Fitting a helical minibinder to a DUF4402 protein

The binder covers a patch of strands and loops, with a short stretch of helix, on a DUF4402 domain-containing protein from Sphingomicrobium. On this surface, valines and a proline lie among polar and charged side chains.

The target sequence is: MNRLFTLLTALLGAALLAGAPTSAHAQQVTKNAKVKVNIKKPLVITLVQDLEMGNIVLPTGPGSHTVTLAQDGTLTCPAALTCSGVVQPAAYNLTGSHKQSATIQAPDFDLVNAATGDAIRFYPDAPATVQLPNSGNRGVDFNVGGSITIPSTAEGAYEGTITIIADYE

The starting minibinder, 72 residues long, is: FREIMEELARFAEALKKVKSMKELERFAKALFKFAQEALKSLNGEERKVFYAGYQRILKEMREAQKKLEAQQ

Co-folded model of the target and the binder:
């Protein structure tokens, strides 16, 4: 064995050993992406009280009369009419995700006299939007008023049902 | 909360003494105003208890109105 081959073999052996630290050369490439999701609680409407327009006495003669109940419970009774009895707006509680806004819709509908089948159109007055509070389980309270136009021929008891539709904005 | 429910009980007792449509009108207005203010300070569980009592009074108030109307 000559010294030149021995030195070359040792250098090649050392180069192979120096090139073998695989842990220092085993690297992974990492890229991150965000995962985002928005989750909301279902909207739940609870009825607190029915809307009551009270008792209305019409004047004699032709013509129609409009009676309006505000959301705050104020009744606008025309001077020609006599309005009496219990008057109150419908009242609701809406629960859902805190700090969210919701739209409120209340379509118009017929009040019906069950004895005669006669109808008077009711036009609900609901807030367009409501704000859910920071405390989601408290919810938000809102009132629904509305108006009727009573023909001179109307008499008897009239009833109907308000539909409330709430959606997240 | 205890004070609100005690006041609600006073409304229930006052309803028993209502003898005219005008008294009933005043009672209903006062009850509604009280309920609007009370609900501002109640949490979710307190509101459930309040609603149950309040809705019982509303039912009794409707019955009282029907009786007064039948006397007319």
């Amino acid at each position: 064995m000559n010294r030149l081959f021995t030195l070359l073999t040792a250098l090649l052996g050392a180069a192979l050993l120096a090139g073998a630290p695989t842990s220092a050369h085993a690297q992974q490439v990492t890229k991150n992406a965000k995962v985002k999701v928005n989750i909301k609680k279902p909207l739940v409407i609870t009825l607190v009280q029915d809307l009551e327009m009270g008792n209305i006495v019409l004047p004699t003669g032709p013509g129609s009369h409009t009676v309006t109940l505000a959301q705050d419970g104020t009744l606008t009774c025309p001077a020609a009419l006599t309005c009496s009895g219990v008057v109150q707006p419908a009242a609701y509680n809406l629960t859902g995700s805190h700090k969210q806004s919701a739209t409120i819709q209340a379509p118009d509908f017929d009040l019906v006299n069950a004895a005669t089948g006669d109808a008077i159109r009711f036009y609900p007055d609901a807030p367009a939007t409501v704000q859910l509070p920071n405390s989601g389980n408290r919810g938000v309270d809102f009132n629904v008023g509305g108006s009727i136009t009573i023909p001179s021929t109307a008499e008897g008891a009239y009833e109907g049902t308000i539909t409330i539709i709430a959606d997240y904005e | 909360f205890r004070e609100i429910m005690e006041e609600l009980a006073r409304f229930a007792e006052a309803l028993k003494k209502v003898k005219s449509m005008k008294e009933l009108e005043r009672f209903a207005k006062a009850l509604f105003k009280f309920a609007q203010e009370a609900l501002k300070s109640l949490n979710g569980e307190e509101r459930k208890v309040f609603y149950a009592g309040y809705q019982r009074i509303l039912k009794e108030m409707r019955e009282a109105q029907k009786k007064l109307e039948a006397q007319q």

All structures and binding effects here are model predictions, and experiments might show something different.

The binder's second helix rests against target residues S84, G85, V86, P89 and Q49. Its third helix runs from target R138 and D141, past V48 and Q49, to V86 and N55. Each candidate mutates the baseline, meaning the best design so far.

The first candidate carries Q65R, and its predicted affinity falls far below the baseline's. In the third helix, Q65 lies against target V86 and hydrogen bonds to its backbone. With arginine, the binder has no reliable modelled placement. A longer, charged side chain may fit this loop less well than a neutral amide. Q65 stays.

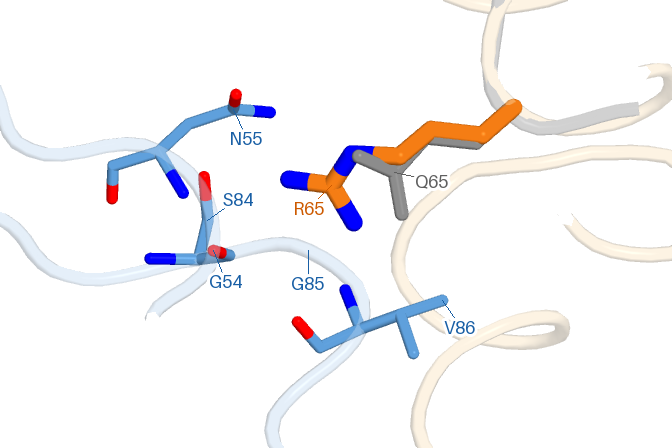
Q65R overlaid on the earlier pose, with the old side chain in gray, the new one in orange and target residues, including N55, G85 and V86, in blue. The close-ups each come from a single predicted structure, whose polar contacts are dashed; a bond that most other predictions lack is treated as absent in the text.

After L42V and Q55E, the binder is expected to lose affinity. Loop residue L42 uses its backbone to hydrogen bond to target R138, while Q55 in the third helix bonds to the backbone of target L47 and V48. The new arrangement is uncertain. A negative charge may sit poorly against that backbone, but either mutation could be responsible, and both are dropped.

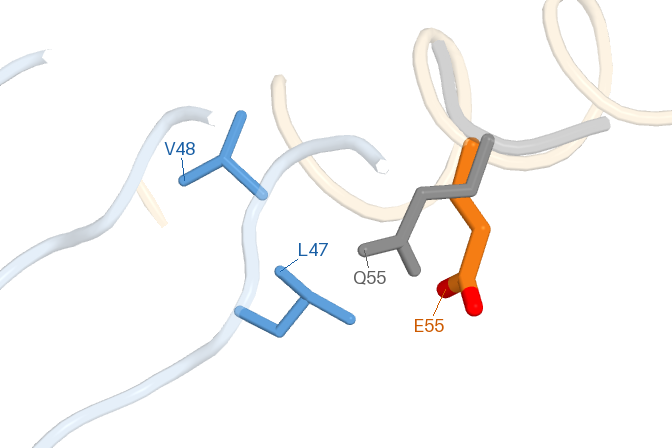
Q55E beside target L47 and V48.

M61R is predicted to strengthen binding greatly. Methionine at this third-helix position rests on target V86. Arginine keeps that contact and adds a salt bridge to target E52, although binder M21, E25 and Y54 lose their packing against target G85, S84 and Q49, respectively. A flexible stem with a polar tip probably suits a spot where a valine sits near an acid. This candidate becomes the baseline.

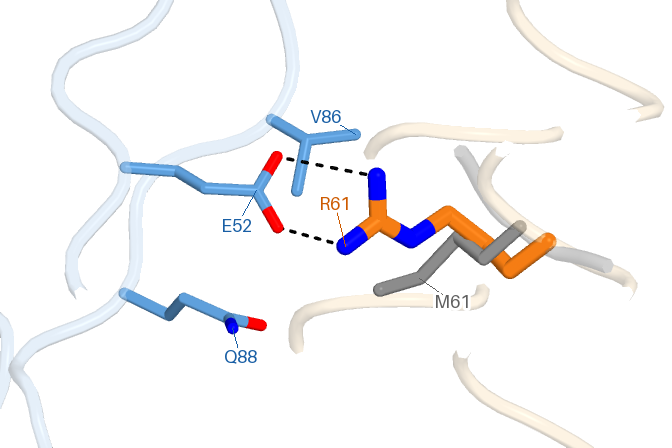
M61R with target E52, V86 and Q88.

For Q65K, the prediction is strongly unfavorable. In the new baseline, Q65 only grazes target E52 and V86, yet lysine leaves the complex without a dependable pose. Such light contacts do not explain the size of the loss, though both positive replacements tried here have fared badly. The glutamine remains.

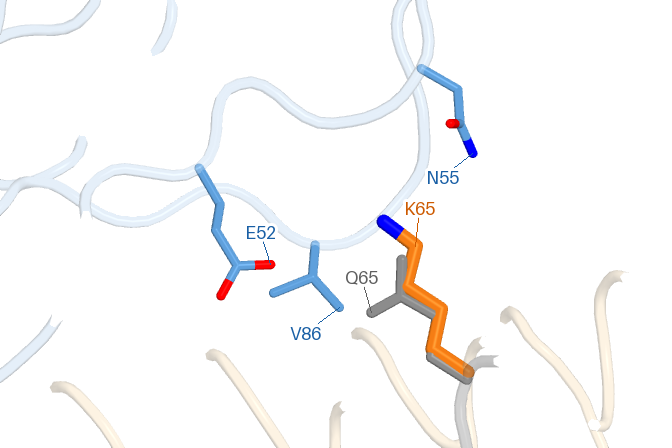
Q65K overlaid on the earlier pose, near target E52, N55 and V86.

With R47E and R61L in the third helix, computed affinity drops sharply. Binder R47 forms a salt bridge with target D141 and lies against target R138 despite their like charges. The mutant cannot be placed with confidence, but glutamate would presumably repel D141, and leucine cannot pair with target E52 as R61 does. The two effects cannot be separated, and both arginines stay.

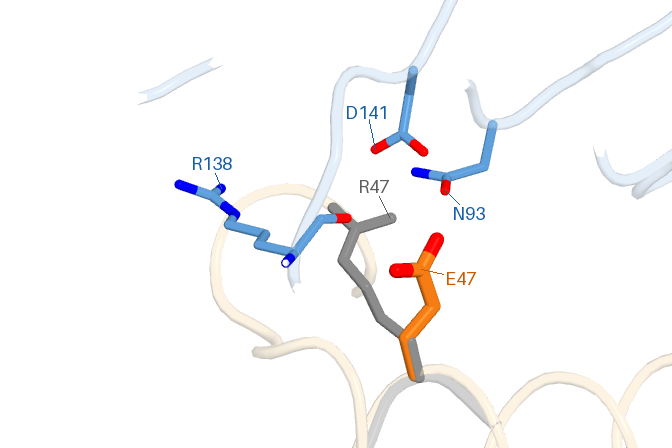
R47E overlaid on the earlier pose, near target N93, R138 and D141.

After R61W, the binder is expected to suffer a large loss in affinity. Arginine's contacts with target E52 and V86 give way to an unsettled pose. A rigid, bulky, mostly nonpolar ring seems a poor match for this partly charged site, so the baseline holds.

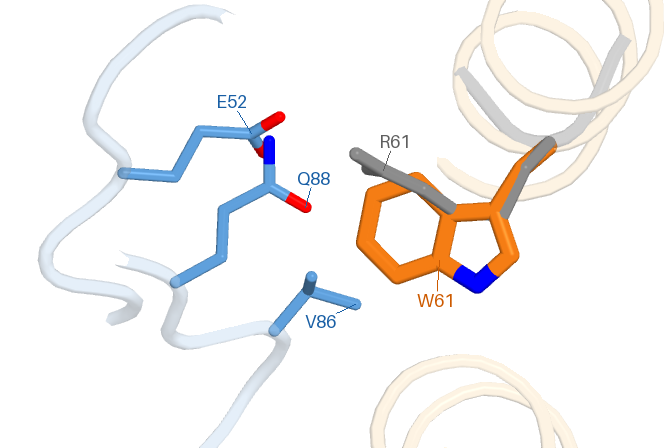
R61W overlaid on the earlier pose, near target E52, V86 and Q88.

A35L is predicted to strengthen binding. Alanine at this second-helix position makes no consistent contact with the target, whereas leucine reaches target V48. Binder L39 also settles against target D141. The larger hydrophobic side chain probably fills space over the valine that a methyl group leaves open. A35L joins M61R in the baseline.

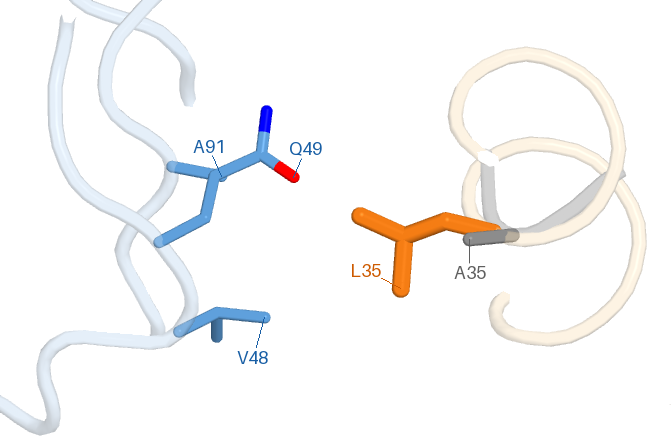
A35L with target V48, Q49 and A91.

For L39A with K40Y, the prediction is essentially no effect. Shortening L39 in the second helix reduces its packing on target D141 to a light touch, and position 40 only brushes target R138 as either lysine or tyrosine. New hydrogen bonds, from binder R47 to the target R138 backbone and from binder Y51 to D141, may offset the lost packing. Neither mutation is kept.

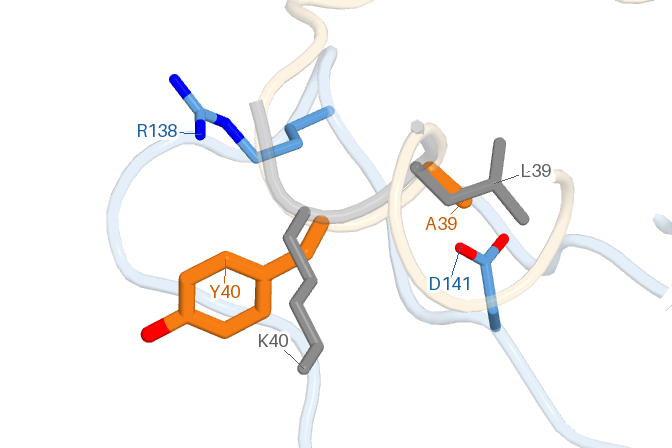
L39A and K40Y beside target R138 and D141.

With E25R and F32Y in the second helix, modelled affinity is far lower than the baseline's. E25 sits against target G85 and hydrogen bonds to its backbone, while arginine merely skims that stretch. Tyrosine preserves the packing of F32 on target Q49 and P89 and adds a hydrogen bond to target N143. Elsewhere, binder L39 loses its packing on target D141, and binder Q55 its bond to target V48. These losses may outweigh the new bond, and the pair is discarded.

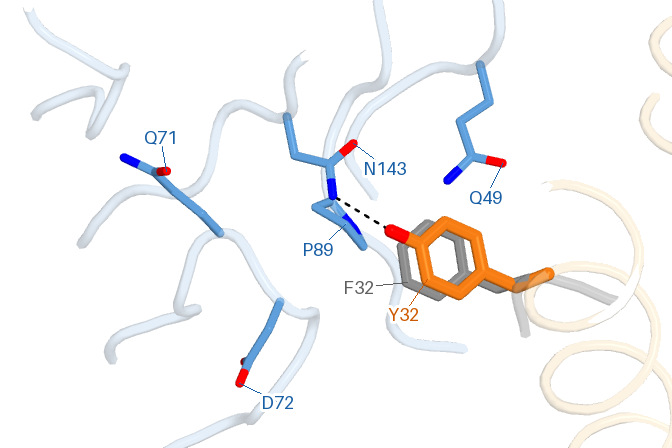
F32Y among target Q49, D72, P89 and N143.

After L39Y and Q65V, a steep loss in affinity is expected. In the baseline, L39 rests on target D141 and Q65 lightly touches target E52 and V86. No trustworthy pose emerges for the mutant. Tyrosine might crowd its site, and valine lacks an amide and is less at home in a helix, but neither can be singled out. The baseline stands.

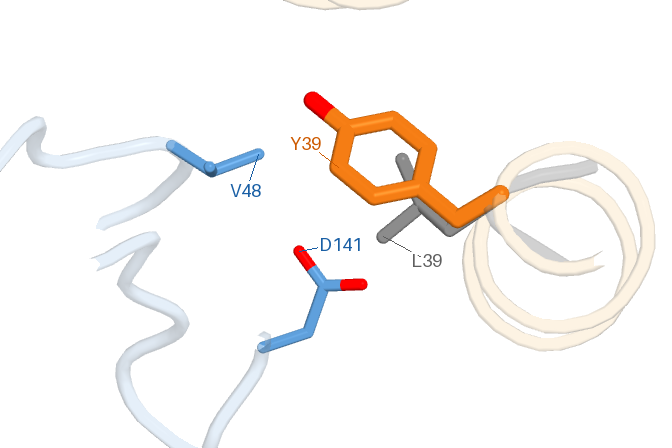
L39Y overlaid on the earlier pose, near target V48 and D141.

G44D is predicted to weaken binding greatly. Glycine, early in the third helix, hardly meets target N137 and R138. Aspartate packs against N137, and binder Y51 gains a hydrogen bond to target D141, so the contacts do not explain the loss. One possibility is the cost of partly shielding a charge from water. G44 stays.

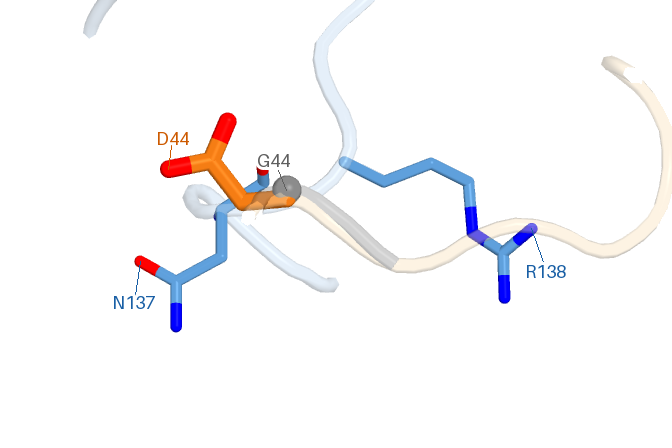
G44D beside target N137 and R138.

For L39Y with Y54L, the prediction is strongly unfavorable. Before mutation, L39 leans on target D141, while Y54 in the third helix covers target V48 and hydrogen bonds to target Q49. Afterward, the binder's placement is unclear. Leucine has no hydroxyl to make that bond, and tyrosine at 39 has now appeared in two poor candidates, though never alone. Both mutations are left behind.

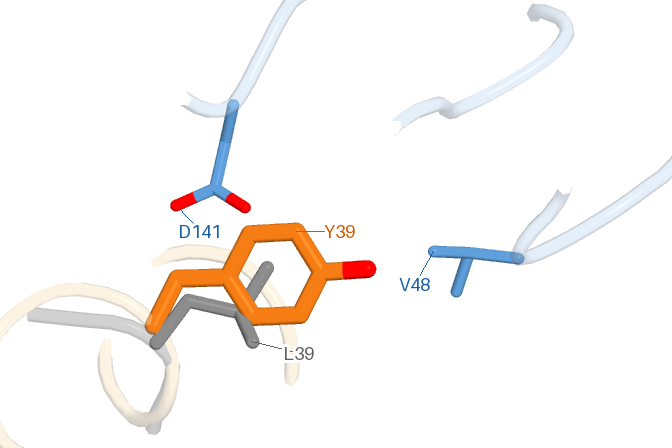
L39Y superimposed on the earlier pose, beside target V48 and D141.

With R61Q, predicted affinity roughly matches the baseline's. Glutamine gives up the salt bridge to target E52 but still lies on target V86. Binder Q65 regains its packing and backbone hydrogen bond at V86, and binder M21 packs against target G85 as binder E25 stops doing so. The salt bridge therefore looks replaceable, and what arginine and glutamine share, a flexible chain with a polar end, may matter more. The baseline keeps R61.

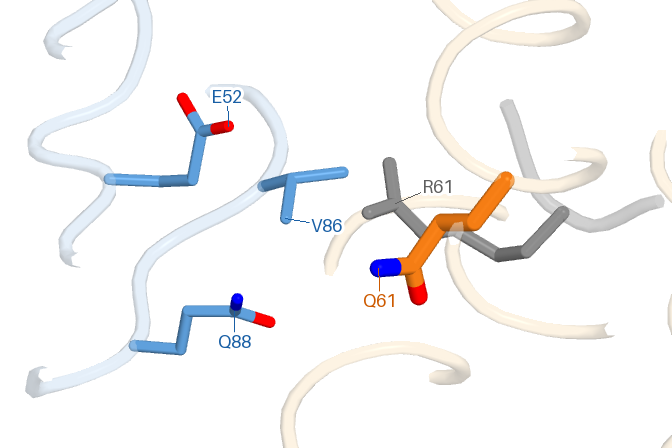
R61Q with target E52, V86 and Q88.

After E25K, the binder is expected to lose affinity. Lysine still rests against target G85, but glutamate's hydrogen bond to that residue's backbone is gone. Arginine also lost this bond in the earlier pair, which suggests that the position benefits from a hydrogen bond acceptor. E25 stays.

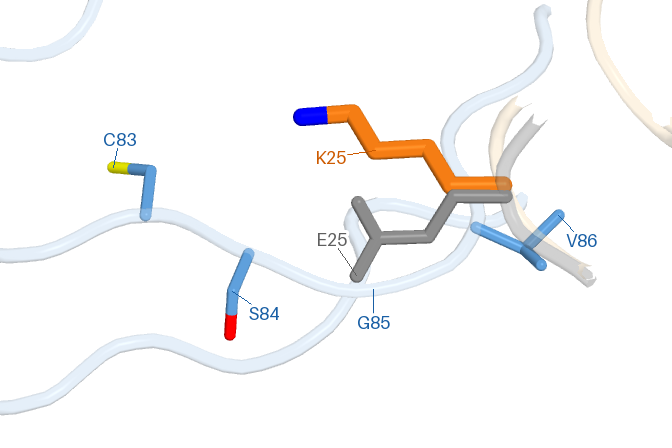
E25K beside target S84, G85 and V86.

Y51W and L58V, both in the third helix, are together predicted to weaken binding. Tryptophan keeps tyrosine's contacts with target T46 and V48 and extends to target N93. The shorter valine, however, loses leucine's packing on target Q49 and finds no lasting replacement. That gap may cost more than the larger ring offers, although either mutation could be at fault. Neither is carried forward.

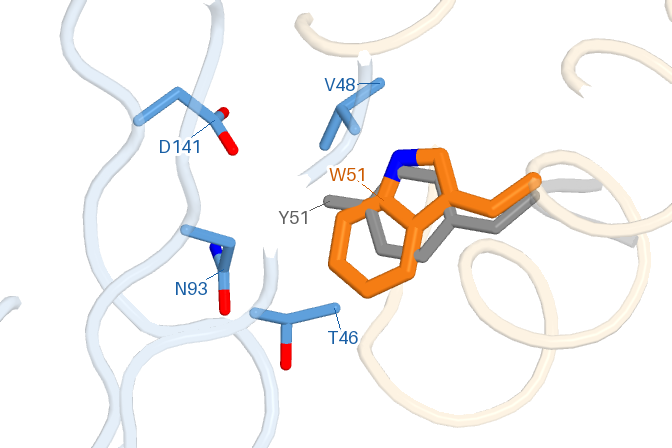
Y51W among target T46, V48, N93 and D141.

For Q55F with L58Q, the prediction is favorable. Phenylalanine trades glutamine's hydrogen bonds to the backbone of target L47 and V48 for packing on V48. Position 58 makes the opposite trade, replacing leucine's packing on target Q49 with hydrogen bonds to target Q49 and Q88. A nonpolar ring now meets a valine and an amide meets other amides, which plausibly improves the match, though the credit belongs to the pair. Both enter the baseline.

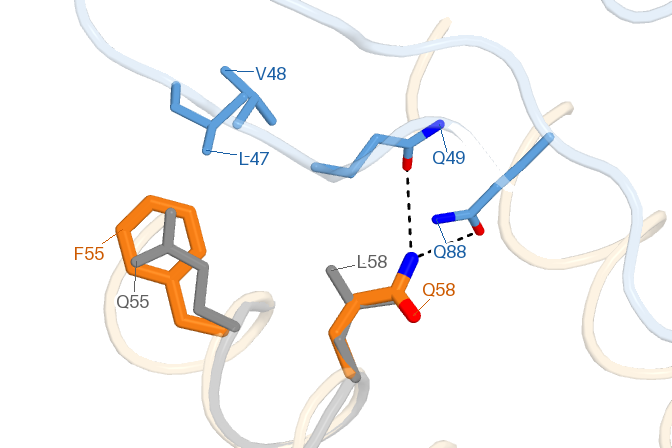
Q55F and L58Q with target L47, V48, Q49 and Q88.

With A28S, computed affinity is about level with the baseline's. Alanine and serine both lie against target V86 from this second-helix position. The added hydroxyl seems small enough to fit, but it makes no hydrogen bond to the target. A28 is retained.

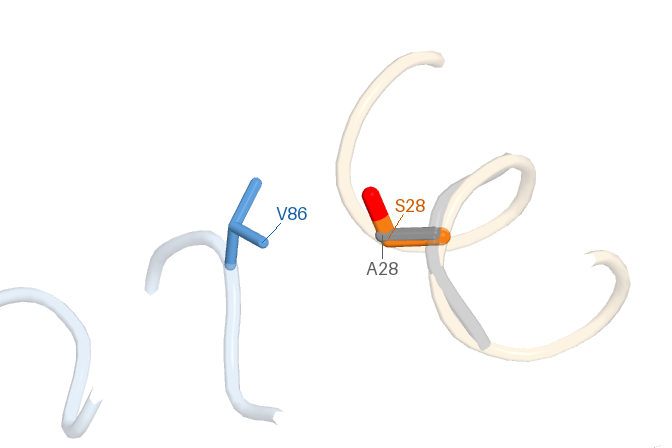
A28S against target V86.

After A28S and S41D together, the binder is expected to show much the same affinity as the baseline. Serine at 28 again keeps alanine's contact with target V86. At the end of the second helix, position 41 only grazes target R138 as either serine or aspartate, so the added charge apparently finds no salt bridge. Neither mutation is adopted.

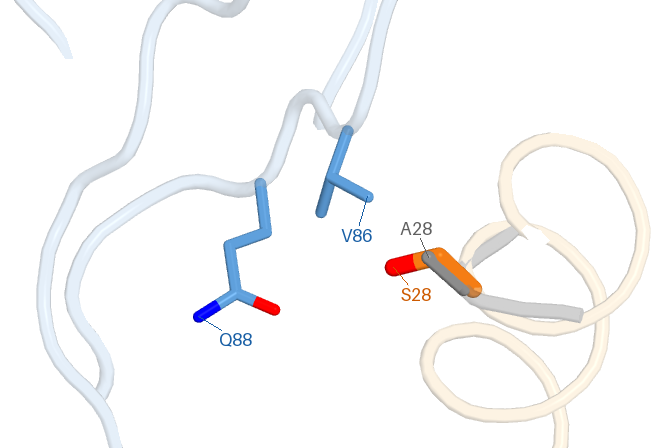
A28S near target V86 and Q88.

The best design overall is the candidate that added Q55F and L58Q to M61R and A35L. It is predicted to bind far better than the starting design, and its interface is modelled with confidence.

Its sequence is: FREIMEELARFAEALKKVKSMKELERFAKALFKFLQEALKSLNGEERKVFYAGYFRIQKERREAQKKLEAQQ

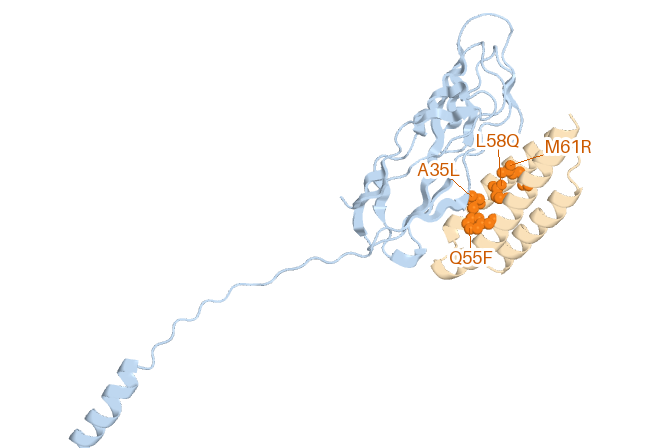
The final complex, with the target in pale blue, the binder in pale orange and the side chains from A35L, Q55F, L58Q and M61R as orange spheres.

Against this target, the predictions favor covering two valines while giving their polar neighbors suitable partners. Target V48 takes hydrophobic and aromatic side chains, supplied by binder L35, Y51, Y54 and F55, while binder F32 covers target P89. Target V86 takes binder L24, a small residue at 28, glutamine at 65 and a flexible, polar-tipped residue at 61, either glutamine or an arginine that reaches target E52. Around these, the favored design bonds Y54 and Q58 to target Q49, Q58 to target Q88 and E25 to the target G85 backbone, and pairs R47 with target D141.

The predictions argue against positive charge at binder positions 25 and 65, tryptophan at 61 and aspartate at 44. Tyrosine at 39, glutamate at 47 or 55, leucine at 54 or 61 and valine at 58 or 65 also deserve caution, though each was tried only alongside another mutation.